A binder at this site had to solve a mixed chemical problem: exposed strands offered backbone groups for hydrogen bonding, while small hydrophobic patches lay among acidic and basic side chains that are costly to strip of water. The target was a small CPxCG-related zinc finger protein from Syntrophomonadaceae, possibly one domain of it, and the binder was an antibody Fv. Structures and outcomes alike were computed, with nothing measured in a laboratory.

Target sequence: MAISDDLAYELAYLSANGLDLEWSDMVCPDCGSKLTVIAVNDNRVPDFEVVICPVCEAQVKRIRADIGYRIAEIKTSAP

Starting design: VH: EVKLVESGPELKKPGETVKISCKASGFTLTDHDINWVKQAPGKGLKWMGWINARTGKPTYADDFKGRFAFSLETSASTAYLQINNLKNEDTATYFCARVSVEDGAMVYWGQGTTLTVSS VL: DIVMTQAPATLSVTPGDRVSLSCRASQSVYKQLYWYQQKSHESPRLLLKYISQLASGIPSRFSGSGSGSDFTLTINSVEPEDVGMYYCQNTWDEPETFGGGTKLEIK

Here is the predicted structure of the unmutated complex.
Amino acid sequence: MAISDDLAYELAYLSANGLDLEWSDMVCPDCGSKLTVIAVNDNRVPDFEVVICPVCEAQVKRIRADIGYRIAEIKTSAP
Amino acid sequence: EVKLVESGPELKKPGETVKISCKASGFTLTDHDINWVKQAPGKGLKWMGWINARTGKPTYADDFKGRFAFSLETSASTAYLQINNLKNEDTATYFCARVSVEDGAMVYWGQGTTLTVSS
Amino acid sequence: DIVMTQAPATLSVTPGDRVSLSCRASQSVYKQLYWYQQKSHESPRLLLKYISQLASGIPSRFSGSGSGSDFTLTINSVEPEDVGMYYCQNTWDEPETFGGGTKLEIK
């Protein structure tokens, strides 16, 4: 999975500080972009976010993300 | 070929425990989340929740919090559903399913495991 | 929880008929609406994704329409092999609920 160096650093920092990172793969219903979404949770008070496609700005899905989420476009090489 | 093969039928008594397996082939299990779906006899499909393939963290629908446990054995490419303290209403077929990245939906389904719980 | 309501519960038809199956959500699910077919003693099979897009390998006689909270699955010319249960599913929000299903049968 190719993610930016800045994103990789931030995810490592968040994990090192005890936050739960939940990876989910999604497809934008409007433009078909394949996305990796990383929800950031502290598991204290549930909170929810609407995922916005970084390519076309469509609303993709509502997810649990107590702190927030991070997102990257992916290439699929699955069977 | 992506395949999910579930363990065989189970006959149990109330109070017992069952562990249903879902063996994955044709893909790397840790790259793809596994969903679980219940279908009671003559009834519709009921989403139970899923297990995050990267972290092993399960998420349960409210009706399945407590006696139900999802887990992974990555070295065996297998996901598990365990049901403790079985009740008669647990009688159902249980499916494991994987989301297709291309379709964004549950495309790959196991064949189902029939569980009968009776006194 | 988003409640998915399907109607009718049973639909009896003659091969060649054009039929429509209803699915209503208790709140908007945007485009996160899927349709599945389940034949007797089989696992569910994805028919339509994102309301109206055919899944791989699904015949063009199946189509979907609707928006927001009111959706329709249409089978343009029913064939005998279409007998089975049809389910809609919300994937907008958890729990990713299914509708109660519509049974399609041949007269």

Binder residues are prefixed H: (heavy chain) or L: (light chain) and numbered sequentially along each chain; unprefixed residues are the target's. Each trial was compared with the reference, the best design up to that point.

The first trial combined H:p.Thr55Ile with L:p.Glu96Lys. H:Thr55, in CDR-H2, grazed Leu21, while L:Glu96, in CDR-L3, formed a salt bridge with Lys61. The pair made no appreciable difference to predicted binding and was not kept. The isoleucine packed against Glu22, and the new lysine sat near the like-charged Lys61. Either the lost bridge mattered little or added packing offset it.

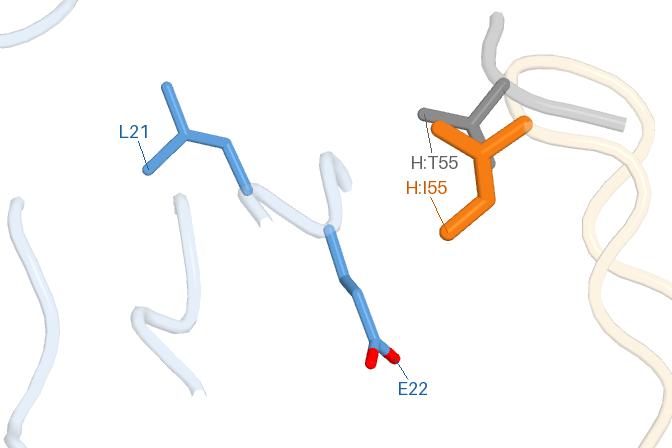
H:p.Thr55Ile beside target Leu21 and Glu22, with the old side chain gray, the new one orange and target residues blue. Dashes in these pictures mark polar contacts in a single prediction; the text goes by what most predictions agree on, which may be fewer bonds.

In CDR-L1, L:p.Tyr30His and L:p.Gln32Glu replaced a tyrosine resting on Gln59 and a glutamine hydrogen-bonded to the Val60 backbone. Swapping them in left a weaker predicted binder, with no reliable pose. Glutamate lacks glutamine's amide donor, a possible cause that could not be separated from the histidine's effect.

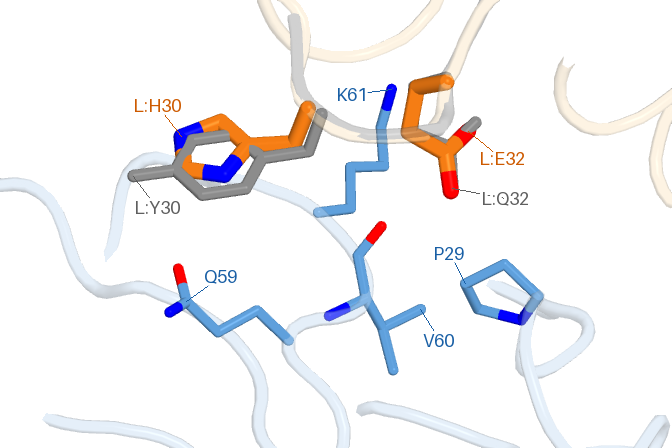
L:p.Gln32Glu and L:p.Tyr30His with target Pro29, Gln59, Val60 and Lys61.

H:p.Thr55Ile was next paired with H:p.Glu102Asp, at a CDR-H3 glutamate that only brushed Val27 and Lys34. Per the model, these probably did not alter affinity, and the reference stood. The isoleucine again met Glu22, and the aspartate gained a salt bridge to Lys34 and a hydrogen bond to Ser77. Such polar contacts may barely repay the water they displace.

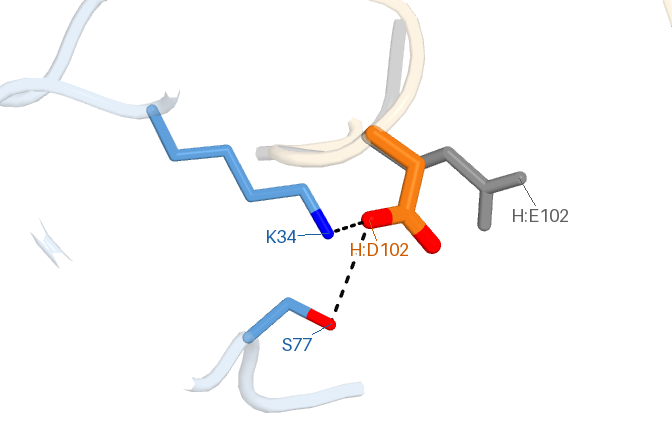
H:p.Glu102Asp with target Lys34 and Ser77.

H:p.Lys57Ile and L:p.Trp92Asn followed. The CDR-H2 lysine formed salt bridges with Asp20 and Glu22; the CDR-L3 tryptophan lay across Val50 and the stretch from Gln59 to Arg62, pairing backbone to backbone with Arg62. The variant was predicted to bind less strongly than the reference and could not be placed with confidence. Losing the broad indole surface was a plausible cause, although a charge had also gone.

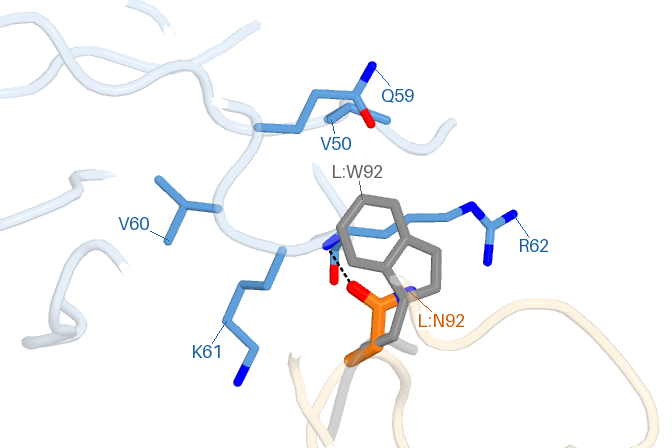
L:p.Trp92Asn with target Val50 and Gln59 to Arg62.

H:p.Asp31Ser changed a CDR-H1 residue at the fringe of Asp25, and L:p.Tyr50Phe a CDR-L2 ring that packed on Val27 and Pro29 and hydrogen-bonded to the Val27 backbone. Predicted affinity increased, and this variant became the reference. The serine made no stable contact, the phenylalanine kept the packing without the hydrogen bond, and H:Lys57 lost its salt bridges. Relief of repulsion near Asp25, or a less polar ring on a hydrophobic patch, might have accounted for the gain.

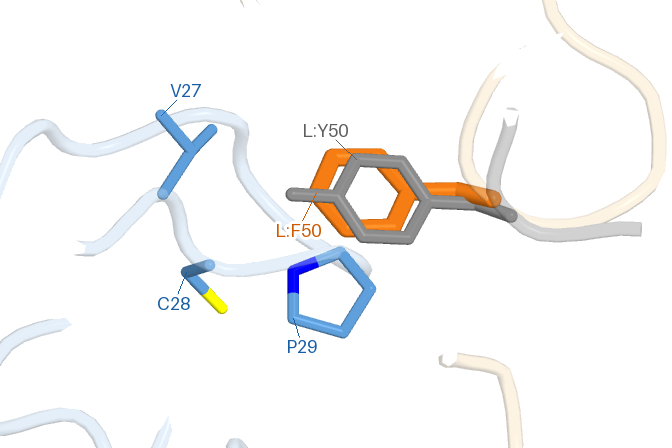
L:p.Tyr50Phe with target Val27, Cys28 and Pro29.

The next trial joined H:p.Arg54Tyr, where the CDR-H2 arginine lay against Trp23, to L:p.Gln32Lys, at the glutamine bonded to Val60. The computed effect on binding was detrimental. The tyrosine still packed on Trp23, but the lysine gave up the backbone bond and lay against Lys61. Bringing like charges together may have added to the cost.

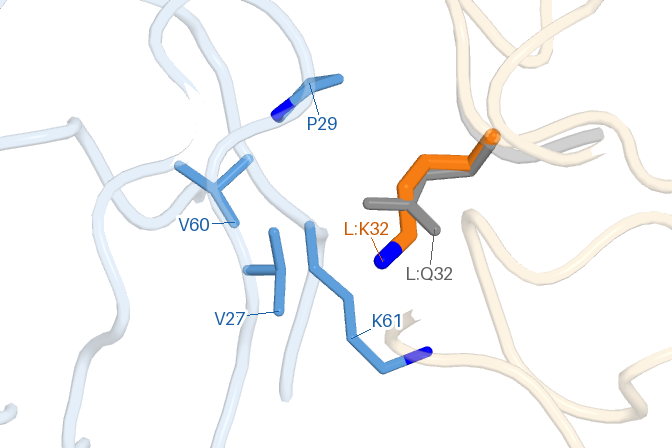
L:p.Gln32Lys with target Val27, Pro29, Val60 and Lys61.

H:p.Ile34Met altered a CDR-H1 residue with no lasting target contact, while L:p.Phe50Tyr restored the hydroxyl to the ring on Val27 and Pro29. Together they made the binder worse in prediction. The methionine stayed off the target, and the tyrosine packed only on Pro29. The hydroxyl may have suited this patch poorly, though an indirect effect of the methionine remained possible.

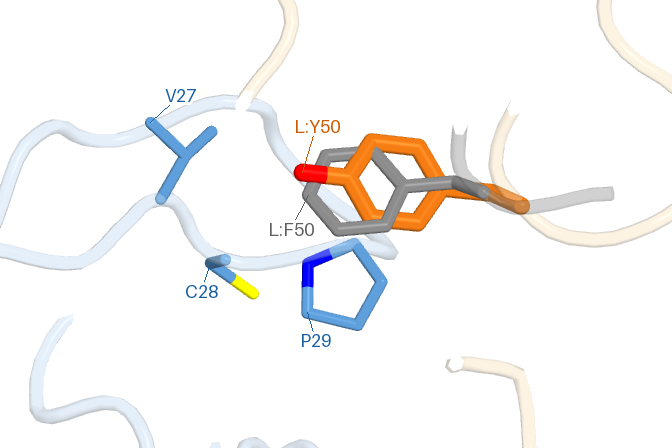
L:p.Phe50Tyr with target Val27, Cys28 and Pro29.

H:p.Asp33Asn and H:p.Glu102Met neutralized two acids, the first skimming Trp23 and the second, in this reference, salt-bridged to Lys34. The exchange left an equally good predicted binder and was not adopted. The asparagine bonded to the Trp23 backbone, the methionine packed on Lys34 and Ser77, and CDR-H2 gained polar contacts. Position H:102 appeared not to require a charge.

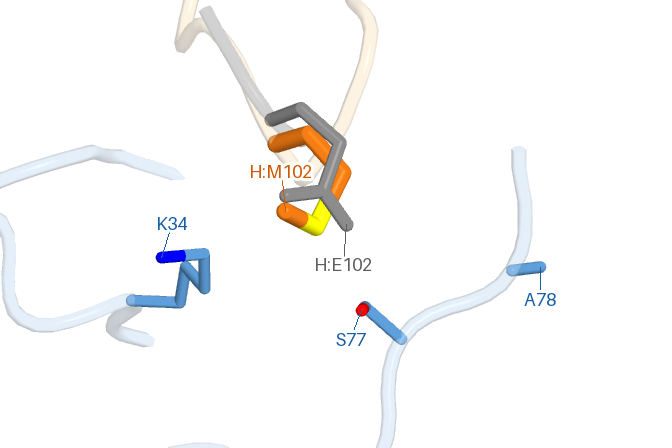
H:p.Glu102Met with target Lys34, Ser77 and Ala78.

H:p.Arg54Ile and L:p.Phe50Ile put isoleucine in place of the arginine on Trp23 and the ring on Val27 and Pro29. Per the model, they probably lowered affinity greatly, and no credible pose emerged. A short, branched side chain may have been unable to reproduce the flat face of either a guanidinium group or a ring.

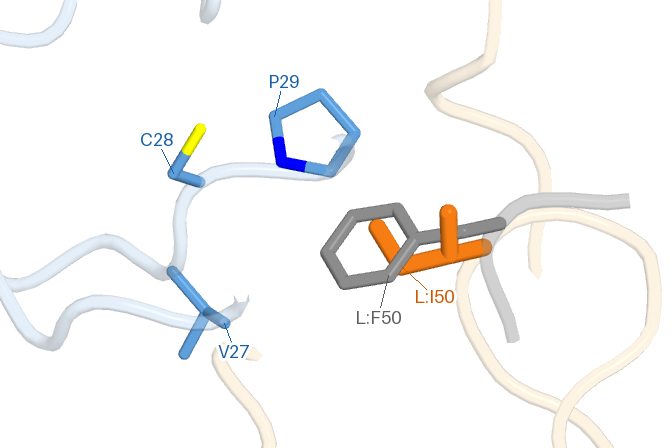
L:p.Phe50Ile with target Val27, Cys28 and Pro29.

H:p.Trp50Asn removed a CDR-H2 ring that packed on Glu22, and L:p.Asp93Glu lengthened a CDR-L3 acid that both packed and formed a salt bridge with Arg62. This variant seemed, by prediction, to bind more strongly, and it became the reference. The asparagine made no consistent contact, the glutamate kept the bridge, and H:Lys57 regained its own with Glu22. Uncovering Glu22 or reaching Arg62 more comfortably could each have helped.

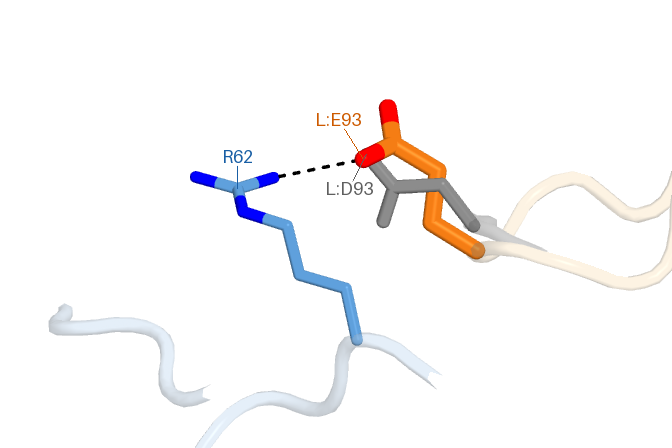
L:p.Asp93Glu with target Arg62.

L:p.Lys31Tyr and L:p.Trp92Val replaced the CDR-L1 lysine that lay on Pro29 and paired with Asp30, and the tryptophan spanning Val50 and Gln59 to Arg62. Predicted affinity decreased sharply, and the complex had no dependable arrangement. Tyrosine could not supply the charge, nor valine the indole's area, so either loss might have been responsible.

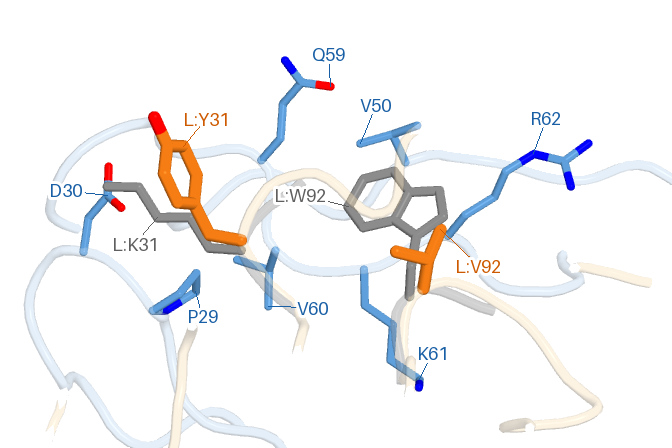
L:p.Lys31Tyr and L:p.Trp92Val laid onto the earlier design's pose, with target Pro29, Asp30, Val50 and Gln59 to Arg62.

L:p.Tyr30Lys, at the ring resting on Gln59, was then combined with L:p.Phe50Tyr over Val27 and Pro29. Their modelled effect on binding was unfavorable. The lysine scarcely reached Gln59, and L:Lys31 no longer packed on Asp30. This time the tyrosine made both its packing and its bond to the Val27 backbone, suggesting that the bond was worth too little to rescue the variant.

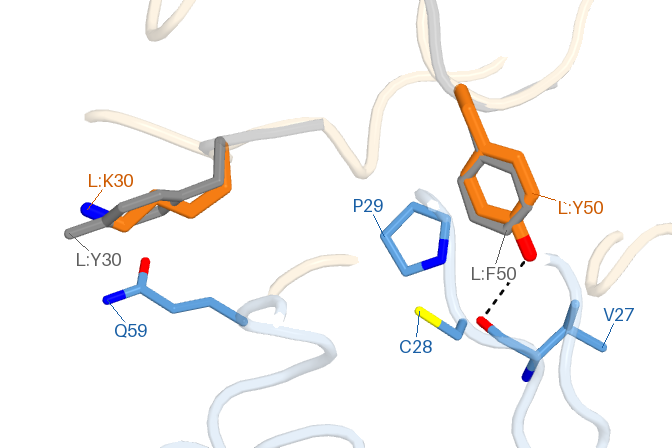
L:p.Phe50Tyr and L:p.Tyr30Lys with target Val27, Cys28, Pro29 and Gln59.

H:p.Arg54Tyr, at the Trp23 contact, was tried with L:p.Glu93Asp, which shortened the acid paired with Arg62. These made the binder bind worse in the model. The tyrosine packed on Trp23 and the aspartate retained the salt bridge, so the contacts offered no clear explanation.

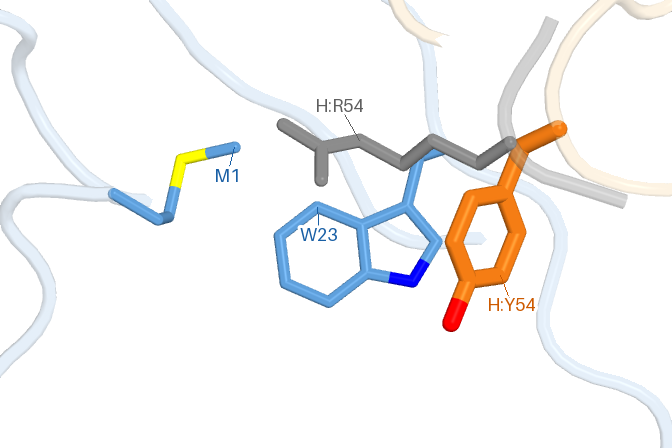
H:p.Arg54Tyr with target Met1 and Trp23.

H:p.Met106Glu changed a CDR-H3 residue without persistent target contact, and L:p.Tyr30Ser shrank the side chain lying on Gln59. Introducing both gave a stronger predicted binder, which became the reference. The serine hydrogen-bonded to Gln59, while the glutamate stayed off the target. H:Arg54 additionally reached Met1 and formed a salt bridge with Asp25, and H:Val101 packed on Met26. The interface may have settled more closely, but neither replacement could be credited alone.

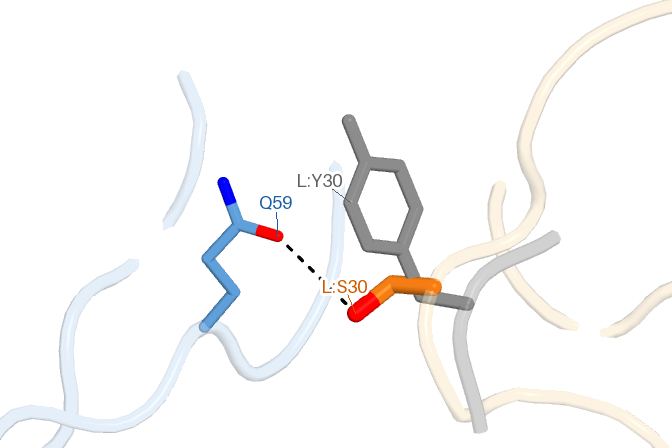
L:p.Tyr30Ser with target Gln59.

H:p.Arg54Trp replaced the arginine now engaging Met1, Trp23 and Asp25, and L:p.Trp92Thr the indole covering Val50 and Gln59 to Arg62. The model indicated that they probably reduced affinity severely. The new tryptophan packed on Met1 and Trp23 without the salt bridge, the threonine kept only the backbone bond to Arg62, and L:Ser30 lost Gln59. Backbone pairing at L:92 thus seemed insufficient without side-chain packing.

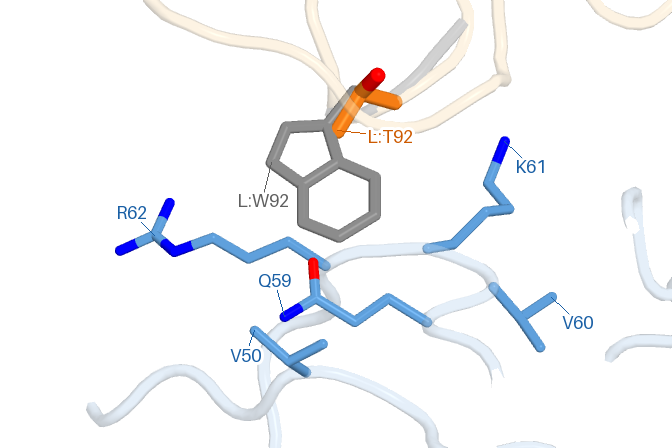
L:p.Trp92Thr with target Val50 and Gln59 to Arg62.

L:p.Ser30Gly removed the hydroxyl bonded to Gln59, and L:p.Thr91Ala trimmed a CDR-L3 residue whose backbone bonded to Lys61. The variant appeared to bind about as strongly in prediction, and the reference was retained. Alanine preserved the backbone bond, which needs no particular side chain. Glycine made no stable contact and H:Arg54 lost Met1 and Asp25, implying that these recently gained interactions were dispensable.

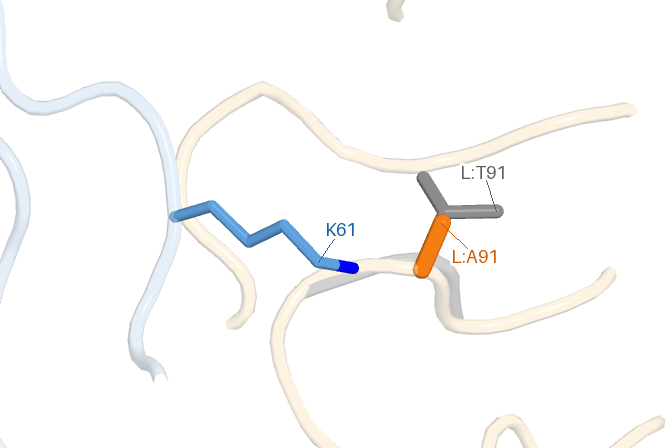
L:p.Thr91Ala with target Lys61.

H:p.Lys57Arg changed the lysine packed and salt-bridged against Glu22, and L:p.Phe50Leu the ring on Val27 and Pro29. Computed affinity decreased relative to the reference. The arginine still packed on Glu22 but bridged to Asp20, the leucine held only Pro29, and hydrogen bonds from L:Ser30 to Gln59 and L:Gln53 to the Pro29 backbone disappeared. Leucine may have covered too little of the patch, although the arginine could have contributed.

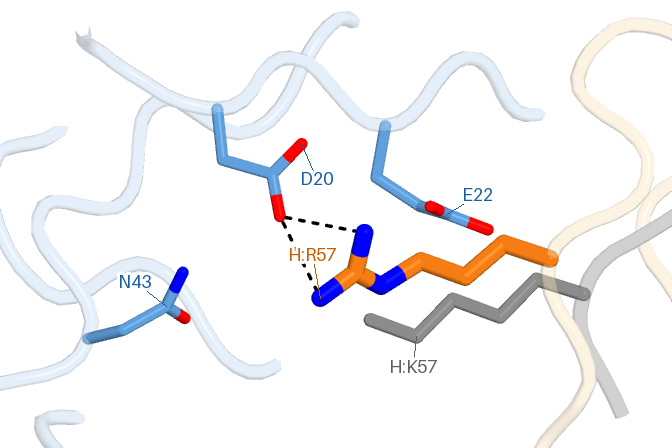
H:p.Lys57Arg with target Asp20, Glu22 and Asn43.

The best design overall carried H:p.Asp31Ser, H:p.Trp50Asn, H:p.Met106Glu, L:p.Tyr30Ser, L:p.Tyr50Phe and L:p.Asp93Glu. It was predicted to bind far better than the starting design, with a confidently modelled interface.

Final design: VH: EVKLVESGPELKKPGETVKISCKASGFTLTSHDINWVKQAPGKGLKWMGNINARTGKPTYADDFKGRFAFSLETSASTAYLQINNLKNEDTATYFCARVSVEDGAEVYWGQGTTLTVSS VL: DIVMTQAPATLSVTPGDRVSLSCRASQSVSKQLYWYQQKSHESPRLLLKFISQLASGIPSRFSGSGSGSDFTLTINSVEPEDVGMYYCQNTWEEPETFGGGTKLEIK

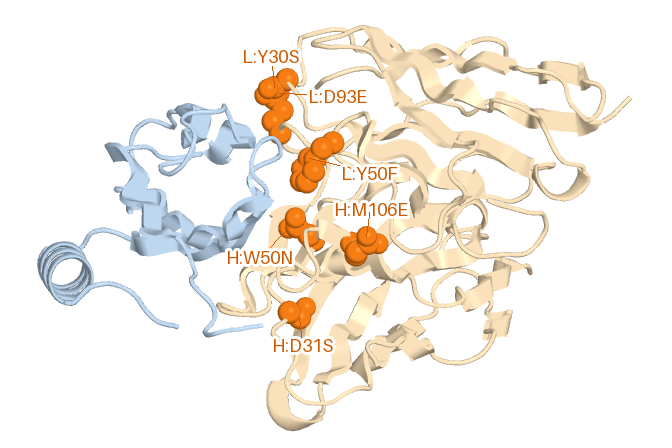
The whole final complex, with the target pale blue, the binder pale orange and side chains that differ from the start as orange spheres.

Because replacements came in pairs, the preferences of this target were inferred from recurring patterns. The predictions favored tryptophan at L:92 across Val50 and Gln59 to Arg62, phenylalanine at L:50 on Val27 and Pro29, and arginine at H:54 against Trp23; every variant that replaced one of these fared worse. Around them, the favored design had glutamine at L:32 for the Val60 backbone, lysines at L:31 and H:57 for Asp30 and Glu22, and glutamate at L:93 for Arg62. H:Asn52 bonded to the Trp23 backbone and H:Val101 packed on Asp25 to Val27 and Lys34, though neither was varied.

Small side chains suited L:30 and H:31, bulk appeared unnecessary at H:50, and H:55, H:102, L:91 and L:96 tolerated the changes tried. The predictions argued against shrinking L:Trp92, giving L:50 a hydroxyl or an aliphatic side chain, substituting hydrophobic or aromatic residues for H:Arg54, and placing either charge at L:32. They favored preserving broad, flat packing over simply adding hydrogen bonds and salt bridges.